# Reading a nanobody interface with a RidA family protein

The target is a RidA family protein from Sphingomonadaceae, and the binder is a 115-residue nanobody (VHH). Every structure and binding outcome here is a prediction, with no experimental measurement behind it.

Target sequence: MASKPPLSPVRFAGSTAYISGQLPRGGDGKIITGDMRDQTRQALANLEAILKSEGLELADVVKVTAWITDADAMAEFNSVYREYFAEPYPTRSTIVSALVVPDALVEVEAVAYRNSK

Starting design: QVQLQESGGGLVQPGGSLRLSCAASGSISSFESMGWYRQPPGKQREWVATIRRKGRILYADSVKGRFAISRDNAKNTVYLQMNDLKPEDTAVYYCNAFRDSTDSWGQGTQVTVSS

A model of the two together, with the target as the first chain:
Amino acid sequence: MASKPPLSPVRFAGSTAYISGQLPRGGDGKIITGDMRDQTRQALANLEAILKSEGLELADVVKVTAWITDADAMAEFNSVYREYFAEPYPTRSTIVSALVVPDALVEVEAVAYRNSK
Amino acid sequence: QVQLQESGGGLVQPGGSLRLSCAASGSISSFESMGWYRQPPGKQREWVATIRRKGRILYADSVKGRFAISRDNAKNTVYLQMNDLKPEDTAVYYCNAFRDSTDSWGQGTQVTVSS
Repeated sequence: MASKPPLSPVRFAGSTAYISGQLPRGGDGKIITGDMRDQTRQALANLEAILKSEGLELADVVKVTAWITDADAMAEFNSVYREYFAEPYPTRSTIVSALVVPDALVEVEAVAYRNSK
Repeated sequence: QVQLQESGGGLVQPGGSLRLSCAASGSISSFESMGWYRQPPGKQREWVATIRRKGRILYADSVKGRFAISRDNAKNTVYLQMNDLKPEDTAVYYCNAFRDSTDSWGQGTQVTVSS
């Protein structure tokens, strides 16, 4: 049918899960209408859904990389980020950059570790 | 703690215009962003427009070219000029301001677009 992008949503190397960057796509696969907080919530909900499908949770995330399109939106990004992550927080890099997909304000990539217990 | 009060809503025919105002009880120059959301009848609140502290403006696609957000820091007021109104624009419109990880919301003003 429609061609898939050449990426895996998640790939394990041993106990380490590498999760593709999550865009704020809604149920129709399109970028949701919303400002930074709306879009961050959607992107992090999408990340959480992938983690759950692999038997993982947000607490298993050890590294986050985030791209935001506007430095002035950092406080909005962080306010939602705190709703999803708790101490101990993942390590994080956040960078200002244009994104490939139109209308996206944020993209979040994560690395998680599957604990044996 | 800032208080927000919307005004300027009302009943208007399709194609008409309204200007909404949002007066803040304190200085708006320190907010990271201010903006407008709306809640159509029976639907969830949806984002309309944002103006950020450094002046960047963003619009929902459904209102681009028809609505214009602006602010007057001296009057501590944010505006939404709504032109070419459509029945789909019928909603309660809420002013939003964001600072220090906290949202402030107004009480809302009703906009009804009906023939």

Numbering is sequential along each chain rather than by an antibody scheme. Residues belong to the binder unless marked as the target's.

The starting design sits against a largely acidic surface of helices and loops. In CDR1, E32 rests against target A75 and S33 hydrogen-bonds to target E76. In CDR2, T50 hydrogen-bonds to target D35, R52 and R56 form salt bridges, and K54 touches target D72. In CDR3, N96, F98 and D103 gather around target R37. Framework Y37 hydrogen-bonds to target D38, and W47 covers target T33, G34 and D35.

Each design is made from, and compared with, the parent: the best design so far.

## Design 1: K54R+T102D

Problem: K54 touches target D72, while T102 has no steady contact. Is K54R+T102D predicted to bind less or more avidly than the parent?

Solution: Far more avidly in the model, and it becomes the parent. R54 keeps the contact and adds a salt bridge with target D72, an acid well suited to arginine's broad guanidinium group. D102 finds no steady partner. R54 is thus the likelier cause, though neither substitution is tested alone.

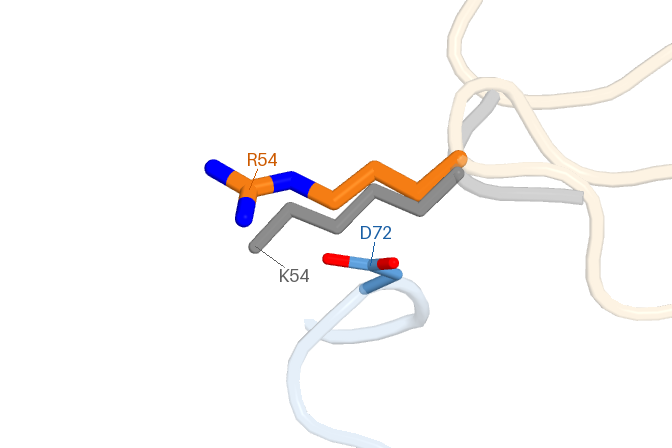
K54R beside target D72, with the old side chain gray, the new one orange and target residues blue. In every panel, a dashed line is a polar contact in that particular model; the text counts only contacts that most of the models share.

## Design 2: F98S

Problem: F98 lies against target R37, A75, E76 and S79. Does F98S raise, lower or preserve predicted binding?

Solution: It lowers it sharply, and the model finds no reliable placement. Serine is probably too small and polar to cover this helical patch.

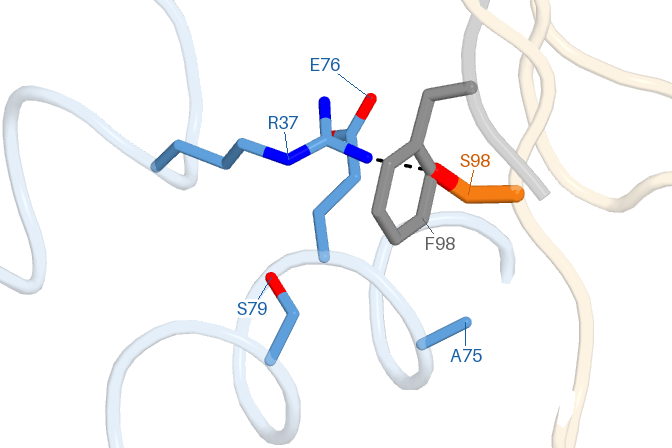
F98S with target R37, A75, E76 and S79.

## Design 3: N96Y+F98Q

Problem: N96 hydrogen-bonds to target R37, and F98 covers the adjoining patch. Is N96Y+F98Q positive, negative or null for predicted affinity?

Solution: Strongly negative, most likely, with no dependable pose. Tyrosine may crowd target R37, and glutamine lacks the nonpolar ring, but their effects cannot be separated.

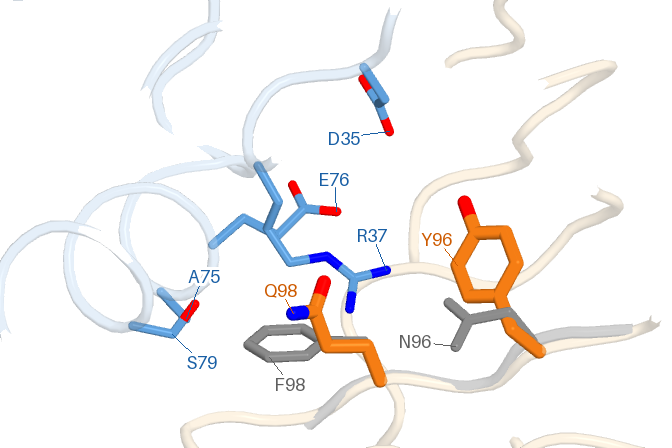
N96Y+F98Q laid onto the parent's pose, with target D35, R37, A75, E76 and S79.

## Design 4: R56Y

Problem: R56 leans on target D70 and forms a salt bridge with it. Is R56Y expected to bind more tightly than the parent?

Solution: No, much less tightly in the prediction, and its placement is uncertain. A neutral ring presumably cannot replace a positive charge beside this acidic loop.

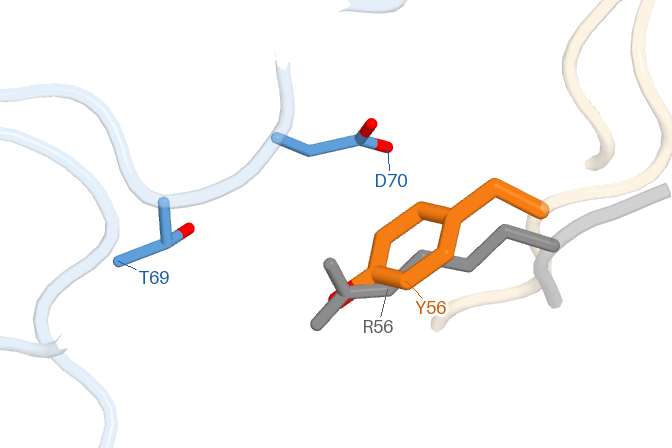
R56Y with target T69 and D70.

## Design 5: R52L

Problem: R52 forms salt bridges with target D35, D70 and E76 and touches target D72. Is R52L predicted to bind less or more avidly?

Solution: Far less avidly, with no convincing modelled complex. Leucine probably leaves the clustered acids without their positive partner.

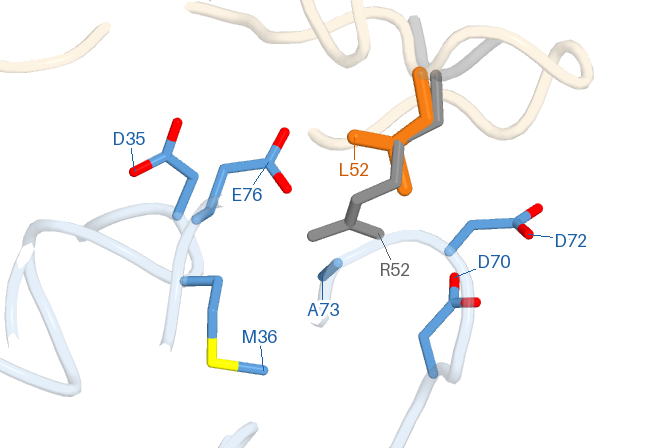
R52L with target D35, M36, D70, D72, A73 and E76.

## Design 6: R54Y+R56Y

Problem: R54 pairs with target D72, and R56 with target D70. Does R54Y+R56Y raise, lower or preserve computed binding?

Solution: It lowers it greatly, and no pose is trustworthy. Both charges are gone, but R56Y is already damaging alone, so the cost of R54Y is unknown.

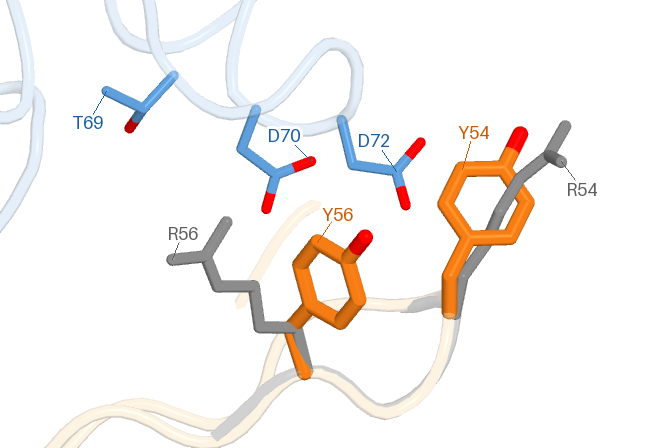
R54Y+R56Y laid onto the parent's pose, with target T69, D70 and D72.

## Design 7: L58Y

Problem: L58 only grazes target D35 and L105. Rate L58Y as positive, negative or null for predicted affinity.

Solution: Strongly negative, most likely, and the binder has no settled placement. Such light contacts do not explain the loss, though the larger ring may lack room.

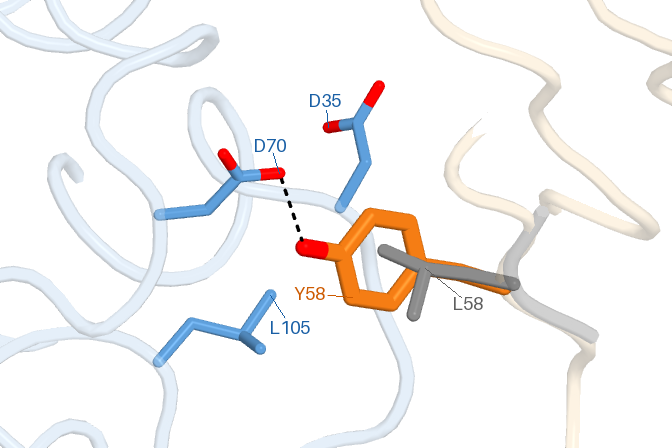
L58Y with target D35, D70 and L105.

## Design 8: R52Y+D103A

Problem: R52 bridges target D35, D70 and E76, while binder D103 pairs with target R37. Is R52Y+D103A expected to bind more tightly?

Solution: No, far less tightly in the model, which yields no reliable pose. Both CDR2 and CDR3 give up a charged partner for the target, and either loss could contribute.

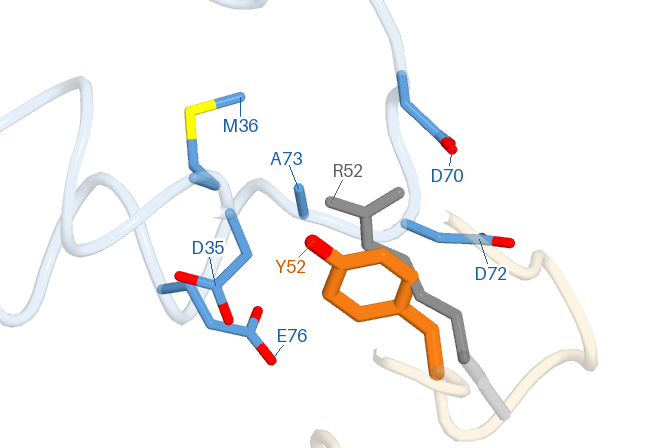
R52Y with target D35, M36, D70, D72, A73 and E76.

## Design 9: R54K+F98Y

Problem: R54 pairs with target D72, and F98 meets target R37, A75, E76 and S79. Is R54K+F98Y predicted to bind less or more avidly?

Solution: Far less avidly, without a dependable modelled pose. Position 54 returns to the lysine that makes no salt bridge in the starting design, and the ring at 98 gains a hydroxyl. Both changes look conservative, and either may matter.

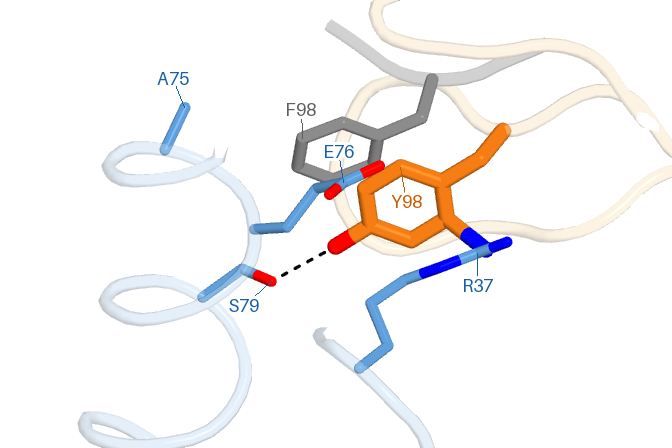
F98Y with target R37, A75, E76 and S79.

## Design 10: F98H

Problem: F98 spans target R37, A75, E76 and S79. Does F98H raise, lower or preserve predicted binding?

Solution: It lowers it sharply. H98 keeps contact with target R37 alone, suggesting that a smaller, polar ring cannot cover the patch.

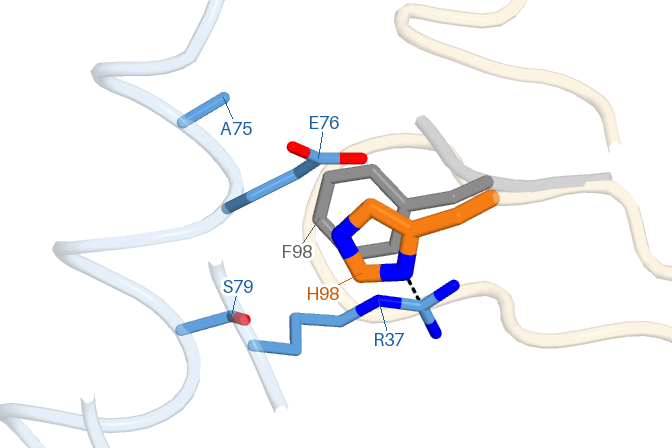
F98H with target R37, A75, E76 and S79.

## Design 11: L58A+D103P

Problem: L58 brushes target D35 and L105, and binder D103 forms a salt bridge with target R37. Is L58A+D103P positive, negative or null for computed affinity?

Solution: Strongly negative, most likely, with placement uncertain. Proline removes the charge and may distort CDR3, while alanine may leave a gap. Neither is isolated.

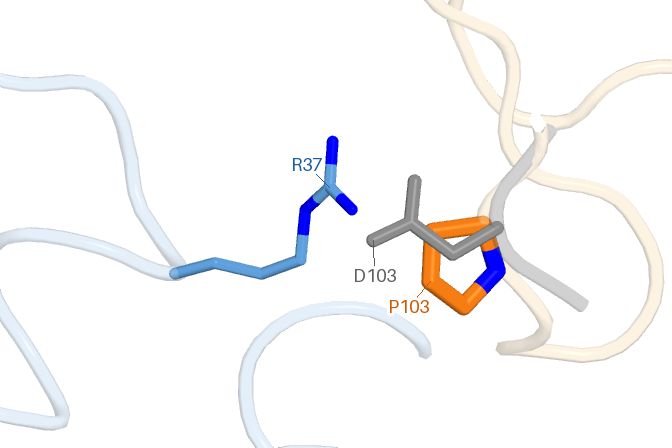
D103P laid onto the parent's pose, with target R37.

## Design 12: E32N

Problem: E32 rests against target A75. Is E32N expected to bind more tightly than the parent?

Solution: Yes, more tightly in the prediction, so it becomes the parent, carrying K54R+T102D forward. N32 only skims target A75 and E76. The R54 backbone gains a hydrogen bond to target D72, while R52 loses its salt bridge with target E76 and R56 no longer leans on target D70. Removing a negative charge near an acidic surface may explain the gain, as may the shift in CDR2.

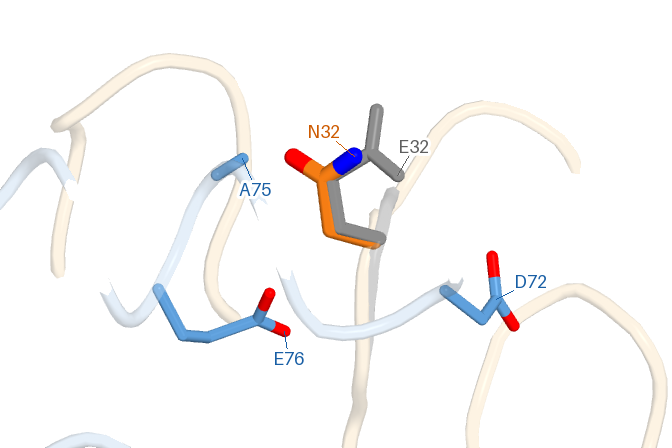
E32N with target D72, A75 and E76.

## Design 13: T50K+R54Y

Problem: T50 touches and hydrogen-bonds to target D35, while R54 holds target D72 through both side chain and backbone. Is T50K+R54Y predicted to bind less or more avidly?

Solution: Far less avidly, with no credible modelled pose. Lysine may be too long for position 50 despite its complementary charge, and tyrosine cannot form a salt bridge. Either could be responsible.

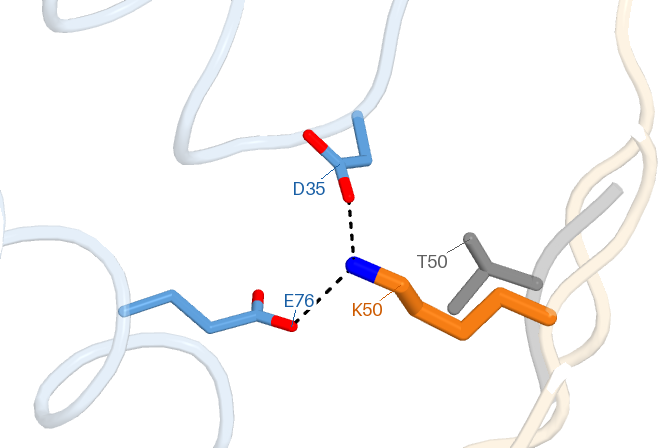
T50K with target D35 and E76.

## Design 14: N96E

Problem: N96 hydrogen-bonds to target R37. Does N96E raise, lower or preserve predicted binding?

Solution: It lowers it. E96 forms a salt bridge with target R37 and R56 regains contact with target D70, but Y37 loses its packing against target D38. The new ion pair may not repay the cost of bringing another acid to a mostly acidic surface.

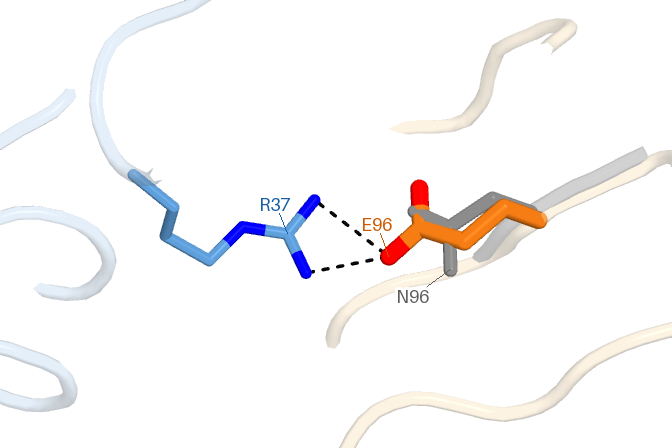
N96E with target R37.

## Design 15: R52Y

Problem: R52 now forms salt bridges with target D35 and D70 and lies against target D70, D72 and A73. Rate R52Y as positive, negative or null for predicted affinity.

Solution: Negative, most likely. Y52 still touches target D72 and A73, and R56 regains contact with target D70. However, the salt bridges at 52 vanish, along with T50's packing against target D35 and R54's backbone bond to target D72. Bulk apparently replaces only part of what arginine provides.

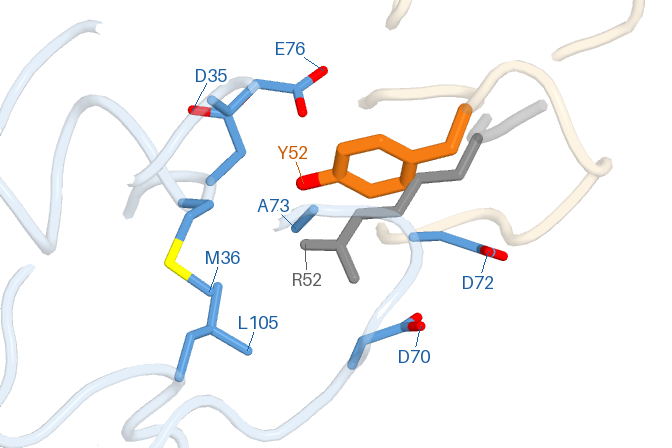
R52Y with target D35, M36, D70, D72, A73, E76 and L105.

## Design 16: F98Y+S101G

Problem: F98 covers target R37, A75, E76 and S79, and S101 grazes target R82. Is F98Y+S101G expected to bind more tightly?

Solution: No, less tightly in the model. Y98 reaches the same residues, and G101 has no steady partner. The contacts explain little; the added hydroxyl or a more flexible loop could be the cost.

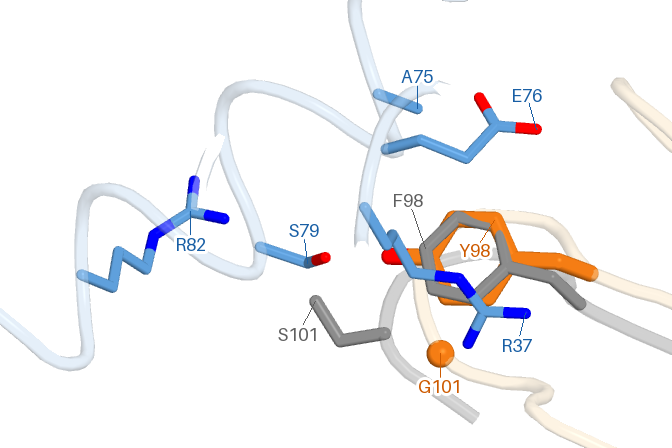
F98Y+S101G with target R37, A75, E76, S79 and R82.

## Design 17: R52I

Problem: R52 pairs with target D35 and D70 and touches target D72 and A73. Is R52I predicted to bind less or more avidly?

Solution: Far less avidly, by the prediction. I52 touches only target D72, and R54 loses its backbone bond there, although R56 regains contact with target D70. Like leucine, isoleucine probably lacks both the charge and the reach.

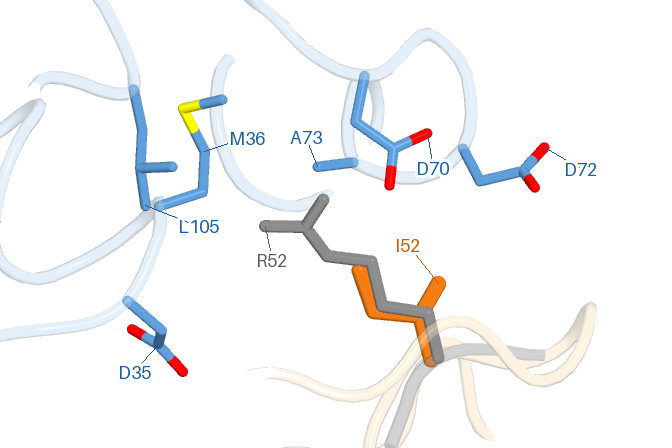
R52I with target D35, M36, D70, D72, A73 and L105.

## Design 18: F98L

Problem: F98 sits against target R37, A75, E76 and S79. Does F98L raise, lower or preserve computed binding?

Solution: It lowers it. L98 keeps these contacts except target A75, which N32 now rests against, and R52 regains its salt bridge with target E76. Leucine seems to fill the patch better than serine or histidine, but less fully than phenylalanine.

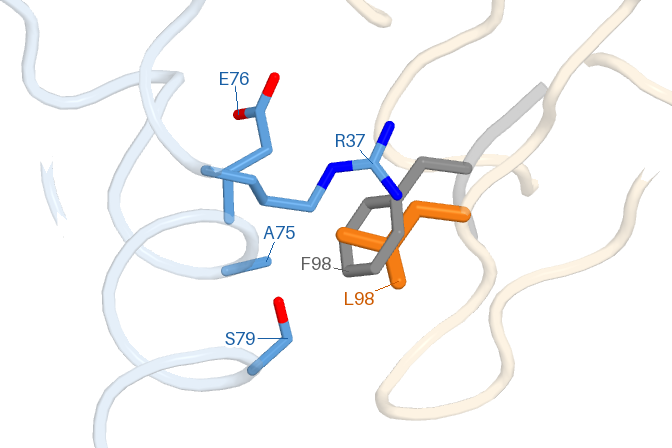
F98L with target R37, A75, E76 and S79.

## Design 19: F98V+D103S

Problem: F98 touches target R37, A75, E76 and S79, and binder D103 pairs with target R37. Is F98V+D103S positive, negative or null for predicted affinity?

Solution: Strongly negative, most likely. V98 reaches only target E76, and S103 makes a hydrogen bond to target R37 in place of the salt bridge. R52 regains its pairing with target E76, but Y37 loses packing against target D38. Both substitutions plausibly loosen the hold on target R37.

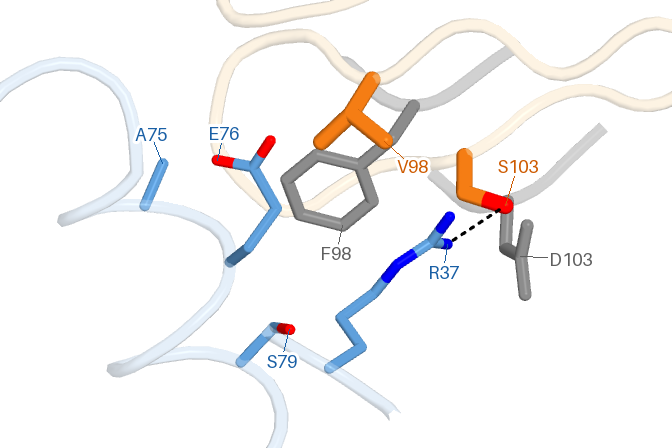
F98V+D103S with target R37, A75, E76 and S79.

## The final design

The best overall is design 12, carrying E32N+K54R+T102D. It is predicted to bind far better than the start, and its interface is modelled with confidence.

Final sequence: QVQLQESGGGLVQPGGSLRLSCAASGSISSFNSMGWYRQPPGKQREWVATIRRRGRILYADSVKGRFAISRDNAKNTVYLQMNDLKPEDTAVYYCNAFRDSDDSWGQGTQVTVSS

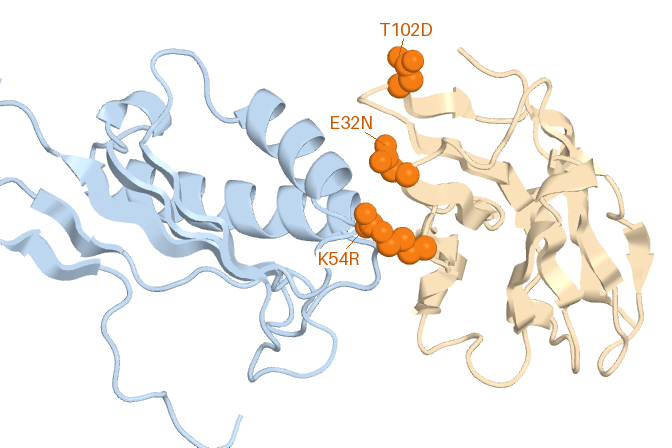
The final complex, target pale blue and binder pale orange, with side chains that differ from the start as orange spheres.

## What this target wants

The predictions favor positive charge in CDR2 facing the target's acidic loops: arginine at 52 for target D35 and D70, and probably at 54 for target D72. The backbones of R53 and R54 also hydrogen-bond to target D72. R56 is worth keeping, although it is not among the final design's main contacts.

In CDR3, they favor a large nonpolar ring, F98, over the target's helical patch, with neutral N96 and acidic D103 meeting target R37. The evidence for binder D103 comes only from paired substitutions. Neutral asparagine is preferred to glutamate at 32, while S33, Y37, W47 and T50 supply supporting contacts throughout the best designs.

The predictions argue against uncharged replacements for the CDR2 arginines, smaller or more polar side chains at 98, tyrosine at 58, and glutamate at 96, even though that acid gains a salt bridge.